# Nanobody edits against a halobacterial output domain

The target is a halobacterial output domain-containing protein from unclassified Halobacteriales.

Target sequence: MAKGRSVGTTVVEEIAAREGVKPVELDVVLHDVIDADALETLTDATDSREESTPLEVTFPYHGYTVTVDETGAVTVEES

Starting nanobody, numbered sequentially along the chain: QVQLVESGGGLVQTGGSLRLSCAASGRTASLYEIGWFRQAPGKEREFVSSIVLRGGIEFYANSVKGRFTISRDNAKNTVYLQMNSLKAEDTAVYYCAAAEESSSYPERQSYYDYWGQGTQVTVSS

A model of the two together, with the target as the first chain:
Amino acid sequence: MAKGRSVGTTVVEEIAAREGVKPVELDVVLHDVIDADALETLTDATDSREESTPLEVTFPYHGYTVTVDETGAVTVEES
Amino acid sequence: QVQLVESGGGLVQTGGSLRLSCAASGRTASLYEIGWFRQAPGKEREFVSSIVLRGGIEFYANSVKGRFTISRDNAKNTVYLQMNSLKAEDTAVYYCAAAEESSSYPERQSYYDYWGQGTQVTVSS
Repeated sequence: MAKGRSVGTTVVEEIAAREGVKPVELDVVLHDVIDADALETLTDATDSREESTPLEVTFPYHGYTVTVDETGAVTVEES
Repeated sequence: QVQLVESGGGLVQTGGSLRLSCAASGRTASLYEIGWFRQAPGKEREFVSSIVLRGGIEFYANSVKGRFTISRDNAKNTVYLQMNSLKAEDTAVYYCAAAEESSSYPERQSYYDYWGQGTQVTVSS
């Protein structure tokens, strides 16, 4: 279990690994494809959100379909 | 200023599929997010799924993940909910809802500004 690692960092690292590059070498940054509120929902994927229903989030990024479940687990599949 | 009309509800057997449509009309250019809620008799209305129109970010309640898929038609102001592997507990009136602004809580009813009149989905064994 990784300590101190955010969901956003996990997504970027997973995509970079599949592209065979370092995260800083990705030409599309995550903040350009999702807005601040959606990013907040994504980074608070646990029950830390007040009176919220656990959610699964799916979005396209760098030609992949990214899914983040309610525990923060990241799945990346080719679109 | 925005009207939402649901369609596609009906009677289906357990394990079956239905596709719901939400057609938006009026000042639809102002819309940020469209979602689906459902309400079974005697229960509170609950979040099912939503899509952010710019970027295509999709949110799903745990009870429907892996079975339901939300999508939109880029050429029309229509959002779809593909419902597969239907169960008896999916029986409800399904409502389309739309919001003009973003939120960190897309699952909350109070977030949405416009609502349709609902379409009945009944899943029988």

Nothing here is measured in a lab: the structures and the effect of each edit are computed predictions.

## CDR3 and the target's helical face

Due to Ser102Glu + Ser104Tyr + Tyr105Gln, the predicted interaction is severely undermined. The starting design's two CDR3 serines hydrogen-bond to target Asp37, Ser104 also to target Glu40, and Tyr105 rests on target Ser52. The variant has no reliable pose. A glutamate beside those acids may be repelled, but no edit is isolated.

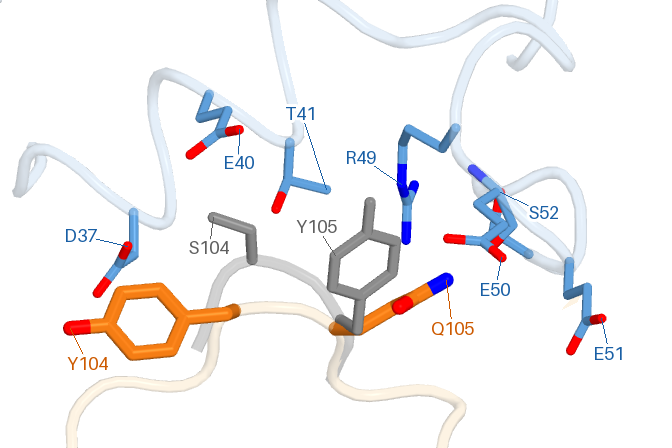
Ser104Tyr and Tyr105Gln laid onto the earlier pose near target Asp37, Glu40 and Ser52, with old side chains gray, new ones orange and target residues blue. Here and below, any dashes link polar atoms that lie close in one sampled model; the discussion ignores those that don't recur across predictions.

The way I see it, Glu107Asp is a large predicted loss for binding. The binder's Glu107 forms a salt bridge with target Arg49 and lies against target Ser52, Thr53 and Leu55. Aspartate keeps the charge but is one carbon shorter, so it may not span those contacts. No dependable placement emerges.

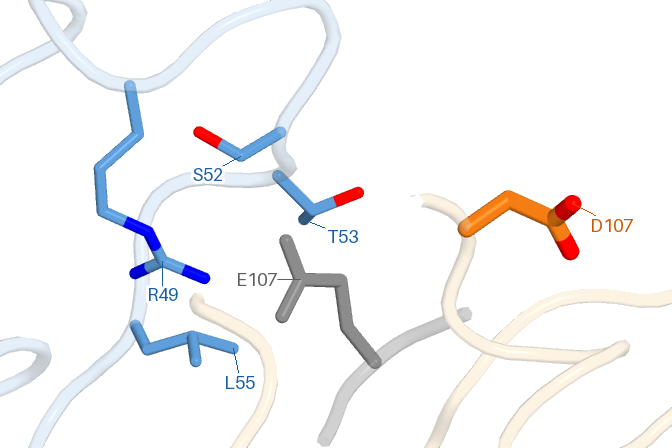
Glu107Asp laid onto the earlier pose near target Arg49, Thr53 and Leu55.

The binder with Ser103Asp should, by prediction, bind less avidly than the running best. Ser103 only grazes target Asp37 and Thr41. The variant's pose is uncertain, but repulsion between the new aspartate and target Asp37 is a reasonable inference.

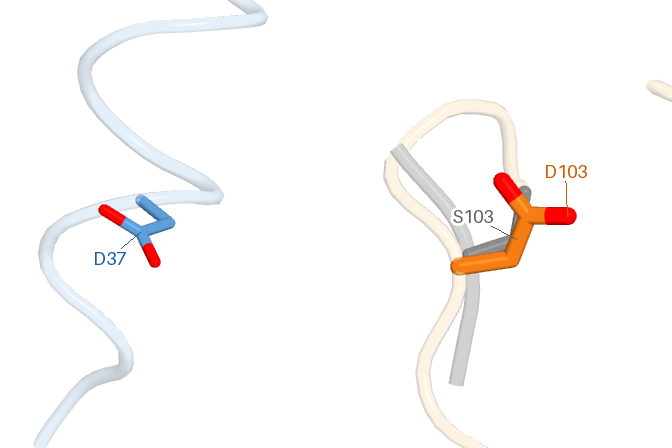
Ser103Asp beside target Asp37.

Due to Ile57Pro + Glu107Asp + Arg108Tyr, the modelled interaction is badly weakened. In CDR2, Ile57 sits against target Ile34 and Phe59, while CDR3's Arg108 has no steady partner. No trustworthy pose remains. Since Glu107Asp alone does similar damage, the other edits cannot be judged.

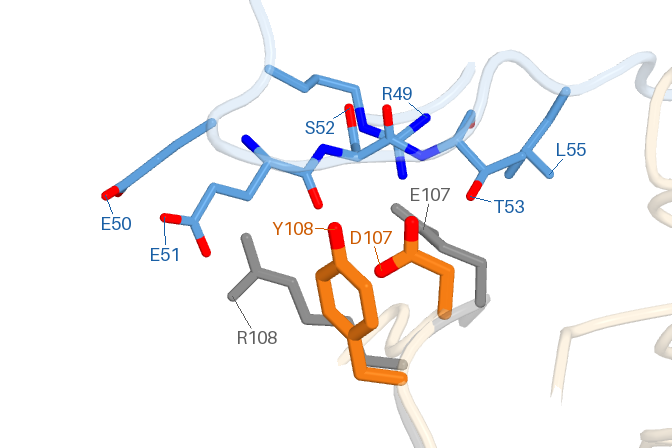
Glu107Asp and Arg108Tyr laid onto the earlier pose near target Arg49, Glu50 and Thr53.

As I read the prediction, Ser102Arg + Ser104Met + Glu107Tyr is a major loss for binding. It replaces both serines that bond to target Asp37 and the acid that pairs with target Arg49. The binder no longer docks convincingly, perhaps because so many polar contacts change at once.

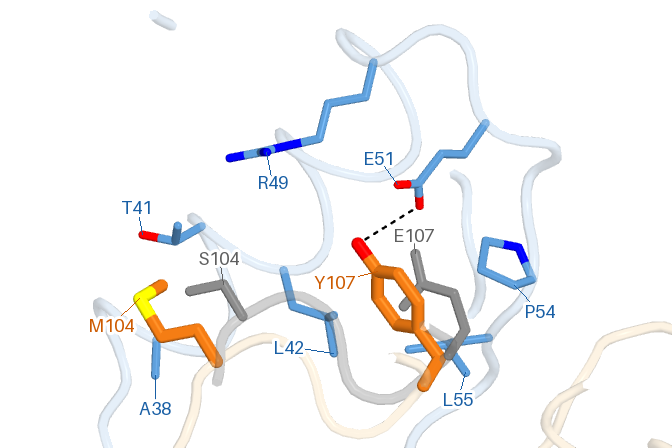
Ser104Met and Glu107Tyr with target Thr41, Arg49 and Leu55.

The binder with Ser104Lys is expected to bind more avidly than the running best, and takes its place. Lysine trades the serine's hydrogen bonds to target Asp37 and Glu40 for a salt bridge with Glu40, keeping the backbone bonds to target Thr41 and Arg49. The binder's Glu107 also gains a hydrogen bond to the backbone of target Thr53. A long, positive side chain appears to suit this acidic helix.

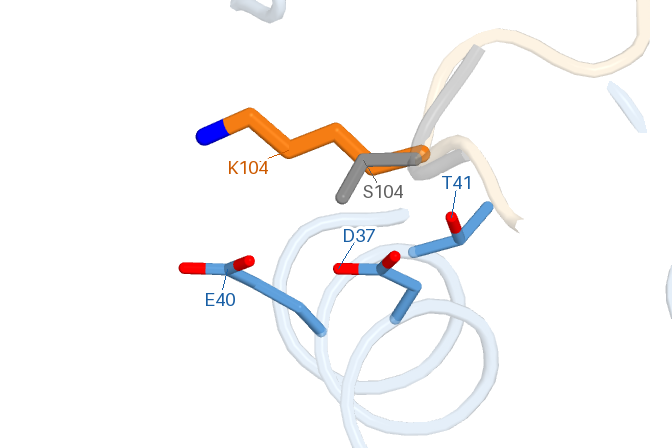
Ser104Lys beside target Asp37, Glu40 and Thr41.

## The strand edge and the flanking loops

With Glu58Ile, the predicted interaction is essentially undisturbed, and the edit is not kept. This CDR2 position pairs backbone to backbone with target Thr58, which either residue can do. The binder's framework Asn62 picks up a contact with target Pro54, to no evident benefit.

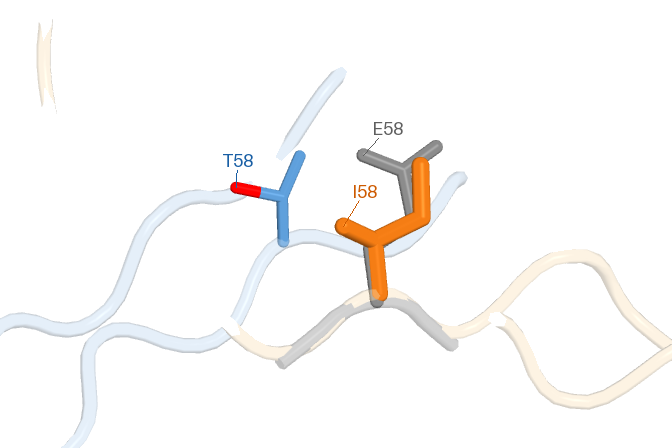
Glu58Ile beside target Thr58.

To my eye, Glu107Asp, now on the Lys104 design, is a steep predicted loss for binding. Here the glutamate reaches target Arg49, Leu55 and the Thr53 backbone. Shortening it again leaves no credible pose, so the binder's Lys104 does not compensate.

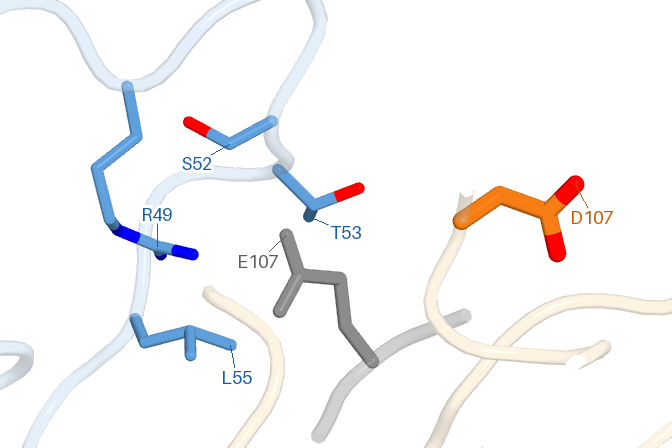
Glu107Asp laid onto the earlier pose near target Arg49, Ser52 and Thr53.

The binder with Ile57Thr + Ser103Arg + Arg108Tyr is predicted to bind far less avidly than the running best. The more polar Thr57 keeps target Phe59 but lets go of target Ile34. Arg103 finds no steady partner, and Tyr108 merely brushes target Ser48, where arginine bonded to the backbone of target Glu50. The pose shifts, and the binder's Phe59 and Ser102 lose their packing against the helix.

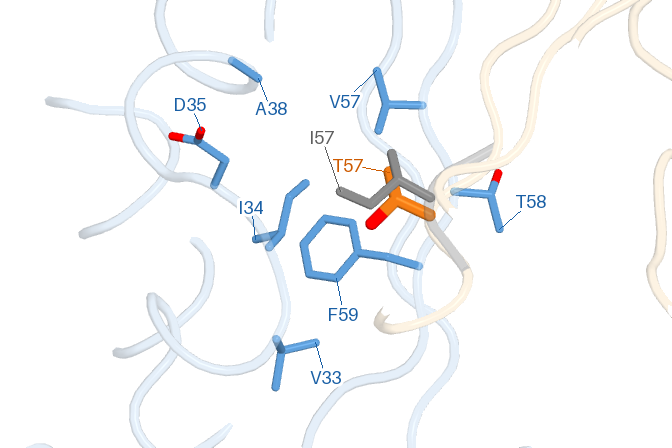
Ile57Thr beside target Ile34 and Phe59.

With Ala29Ser, the computed interaction is about unchanged, and the edit is set aside. Neither residue at this CDR1 position steadily touches the target. The binder's Glu107 and Arg108 lose hydrogen bonds to the target backbone, which suggests those bonds matter little.

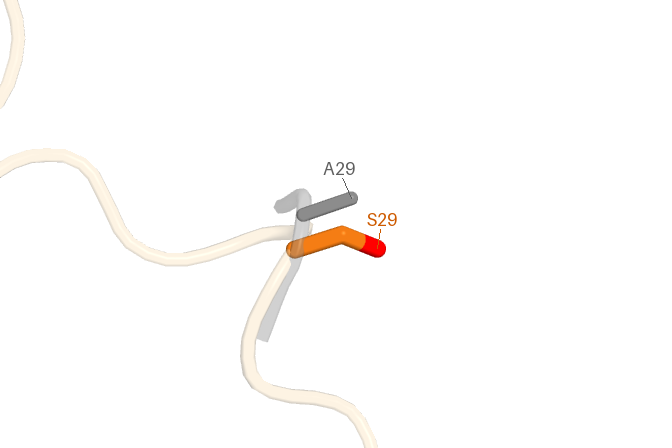
Ala29Ser, with no target residue close enough to draw.

The way I see it, Val52Ile + Ile57Val + Glu58Ile is a predicted gain for binding, and it becomes the running best. Within CDR2, Ile52 newly grazes target Ala38, Val57 still meets target Ile34 and Phe59, and Ile58 keeps the backbone pairing. The binder's Glu107 loses its bond to target Thr53. A snugger hydrophobic fit is possible, but these small changes do not clearly explain the gain. Glu58Ile was neutral alone, and the other two are not separated.

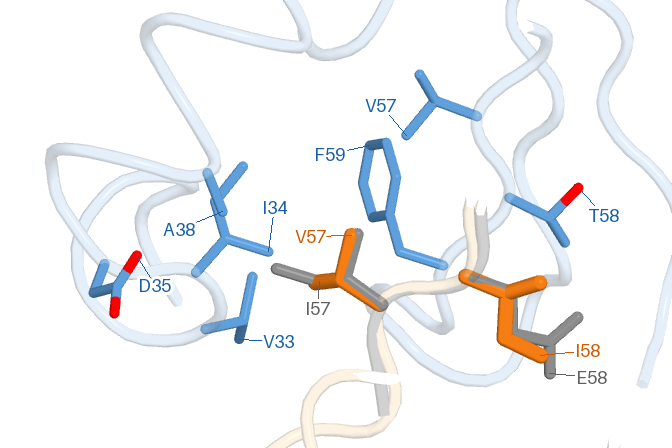
Ile57Val and Glu58Ile near target Ile34, Thr58 and Phe59.

## Around the acidic patch and the hydrophobic patch

The binder with Tyr32Arg + Ser103His + Tyr105Trp should bind less avidly than the running best, according to the prediction. Arg32 gives up the tyrosine's hydrogen bond and packing with target Asp35, while His103 remains marginal. Trp105 leaves target Arg49 and Ser52 and only skims target Thr41 and Asp44. The binder's Glu107 loses its salt bridge. New bonds from binder Ser102 to target Asp35 and from binder Lys104 to target Asp44 apparently do not make up the difference.

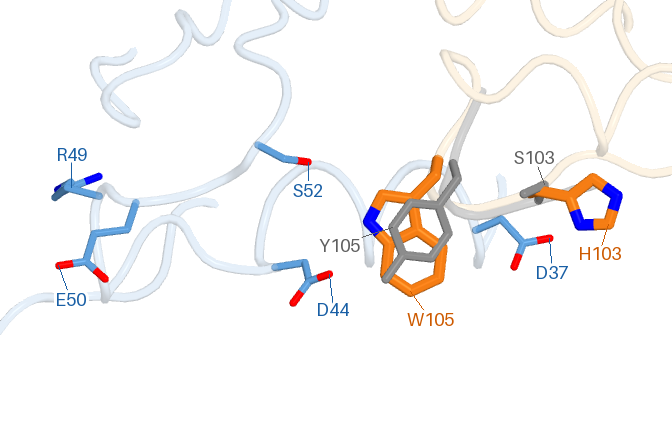
Tyr105Trp and Ser103His near target Asp37, Asp44 and Arg49.

Due to Ile58Val + Pro106Leu + Arg108Glu, the predicted interaction is sharply undermined. Pro106 rests on target Thr41 and may stiffen CDR3, while Arg108 lies near target Glu50 and Glu51. With no reliable pose, a looser loop and charge repulsion are only candidate explanations.

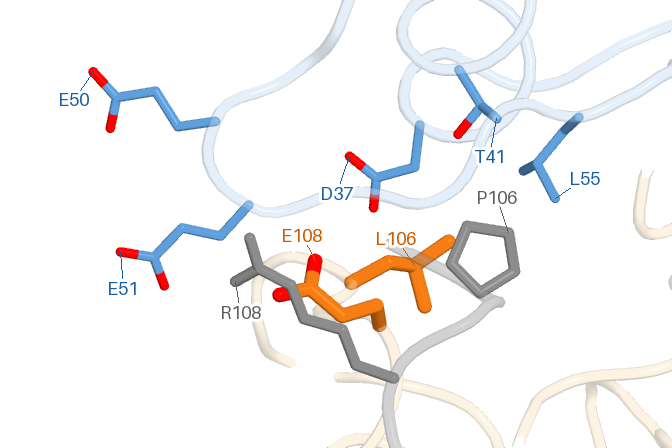
Pro106Leu and Arg108Glu laid onto the earlier pose near target Thr41, Glu50 and Glu51.

As I see it, Glu101Arg is a predicted non-event for binding, and it is not carried forward. Neither side chain at this CDR3 position holds a target contact. Positive charge seems to offer little without a partner in reach, even against an acidic target.

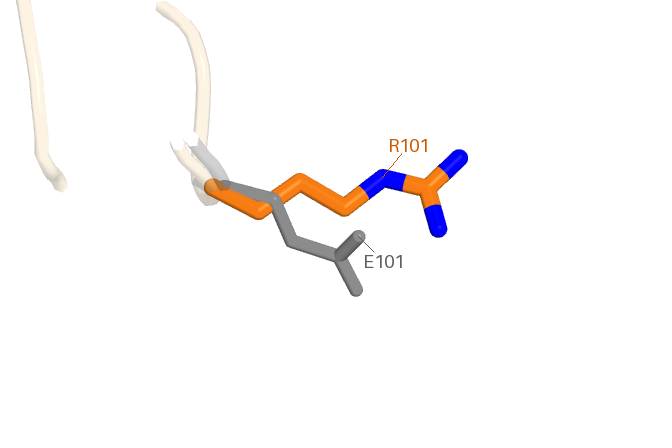
Glu101Arg, with no target residue near enough to show.

The binder with Gly56Tyr + Val57Arg + Tyr105Gln is expected to bind much less avidly than the running best. Gly56 lies lightly against target Thr58, Phe59 and Pro60, Val57 covers target Ile34 and Phe59, and Tyr105 meets target Arg49 and Ser52. The variant cannot be placed with confidence. Bulk and charge at the hydrophobic patch are plausible causes.

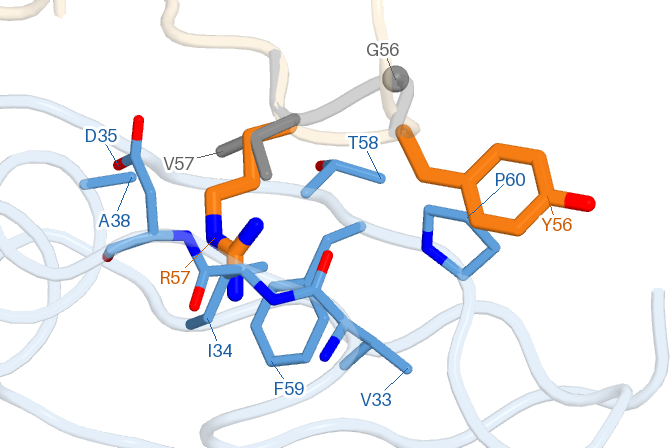
Val57Arg and Gly56Tyr laid onto the earlier pose near target Ile34, Phe59 and Pro60.

Due to Tyr32Ile + Ile58Val + Lys104Leu, the modelled interaction is greatly weakened. Ile32 loses target Asp35, and Leu104 sits against target Asp37 without the lysine's salt bridge or backbone bonds. Val58 preserves the pairing with target Thr58, so the two lost polar anchors are likelier causes. The binder's Phe59, Asn62 and Ser102 also shed contacts.

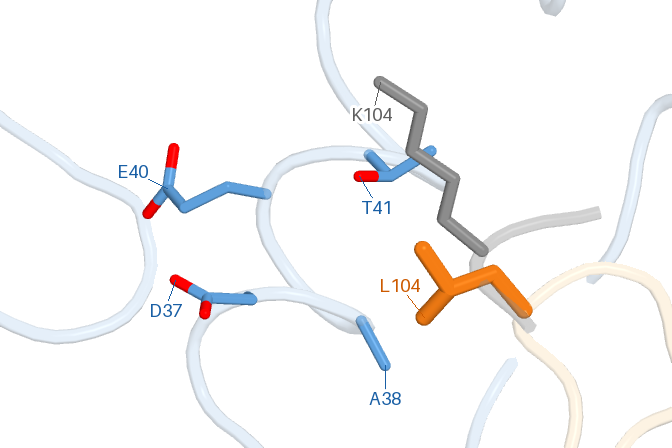
Lys104Leu beside target Asp37, Glu40 and Thr41.

## Between the helix and the strand

I read Val57Thr + Phe59Asn + Ser103Tyr as a heavy predicted loss for binding. The binder's Phe59 links target Thr41 on the helix to target Val57 on the strand, and the binder's Val57 covers target Ile34 and Phe59. Both become polar, while a bulky ring replaces the serine near target Asp37. No dependable pose results, possibly because hydrophobic packing is lost.

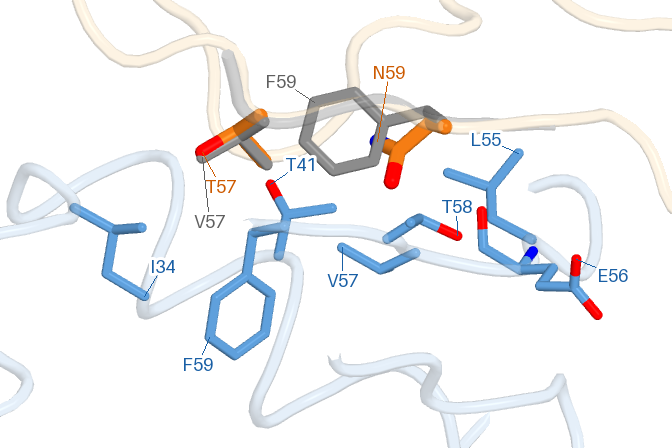
Val57Thr and Phe59Asn laid onto the earlier pose near target Ile34, Thr41 and Val57.

The binder with Glu33Ser + Glu107Asp + Tyr111Ser is predicted to bind more avidly than the running best, and replaces it. Asp107 gives up target Arg49 and Leu55 but hydrogen-bonds to and nestles against target Thr53. The binder's Phe59 regains target Ala38. Binder positions 33 and 111 have no steady target contact before or after.

Glu107Asp alone was very costly in two earlier backgrounds, so its effect evidently depends on context. The new serines or the retained CDR2 edits may let CDR3 settle differently, though the contacts do not show how.

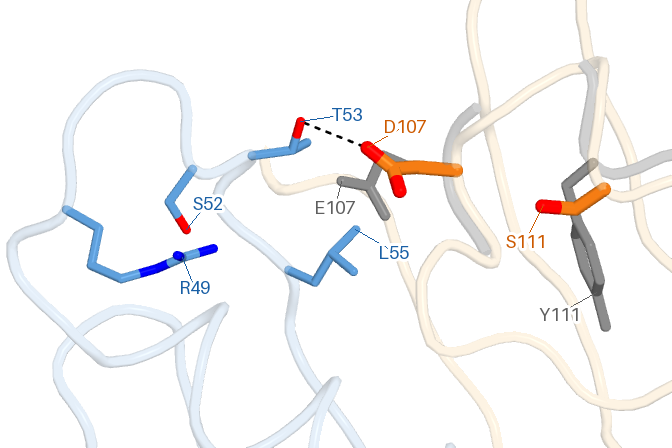
Glu107Asp and Tyr111Ser with target Arg49, Thr53 and Leu55.

Due to Gly56Lys + Ile58Phe + Ser102Asp, the predicted interaction is strongly undermined. Lys56 and Phe58 add packing on target Pro60 and Thr58, respectively. However, Asp102 loses the serine's hydrogen bond to target Asp37 and sits near the like charge of target Asp35, which the binder's Tyr32 releases. Repulsion probably outweighs the added contacts, including a salt bridge from binder Lys65 to target Glu56, though no edit is isolated.

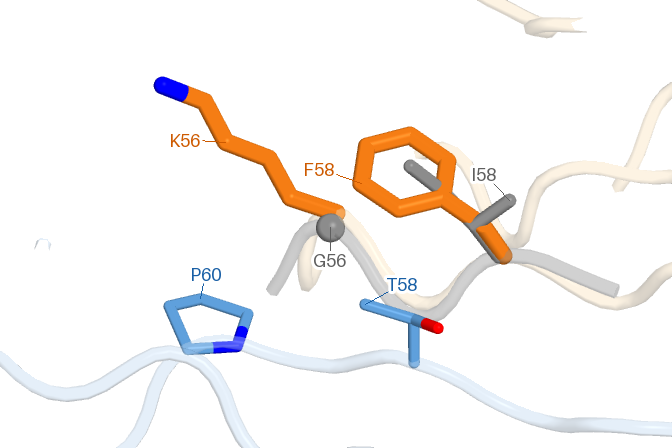
Ile58Phe and Gly56Lys beside target Thr58 and Pro60.

## What this target wants from a binder

The best design carries Glu33Ser + Val52Ile + Ile57Val + Glu58Ile + Ser104Lys + Glu107Asp + Tyr111Ser. It has a confidently modelled interface and is predicted to bind far better than the start.

Final sequence: QVQLVESGGGLVQTGGSLRLSCAASGRTASLYSIGWFRQAPGKEREFVSSIILRGGVIFYANSVKGRFTISRDNAKNTVYLQMNSLKAEDTAVYYCAAAEESSKYPDRQSSYDYWGQGTQVTVSS

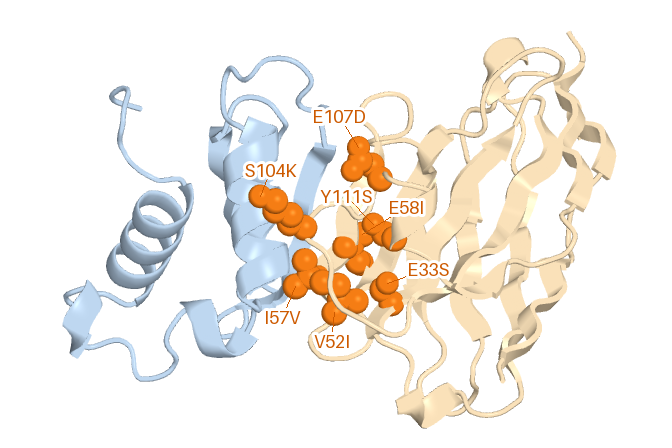
The final complex, with the target pale blue, the binder pale orange and side chains that differ from the start as orange spheres.

At the acidic patch, the predictions favor hydrogen-bond donors and one well-placed positive charge: binder Tyr32 for target Asp35, binder Ser102 for target Asp37, and binder Lys104 for target Glu40. The lysine is the only gain traced to a single edit.

Between helix and strand, they favor a branched hydrophobic residue at binder position 57 against target Ile34 and Phe59, and an aromatic at binder position 59 against target Ala38, Thr41 and Val57. Binder Phe47 covers target Leu55, and binder Pro106 rests on target Thr41. Binder positions 58 and 60 pair with the target strand through their backbones, and binder Lys65 forms a salt bridge with target Glu70.

Binder position 107 does best with an acid: glutamate reaching target Arg49 or, in the final context only, aspartate bonding to target Thr53.

The predictions argue against acids at binder positions 102 and 103, polar residues at 57 and 59, and replacing Tyr32 or Gly56. Apart from Ser103Asp, these warnings rest on combined edits and are correspondingly less certain.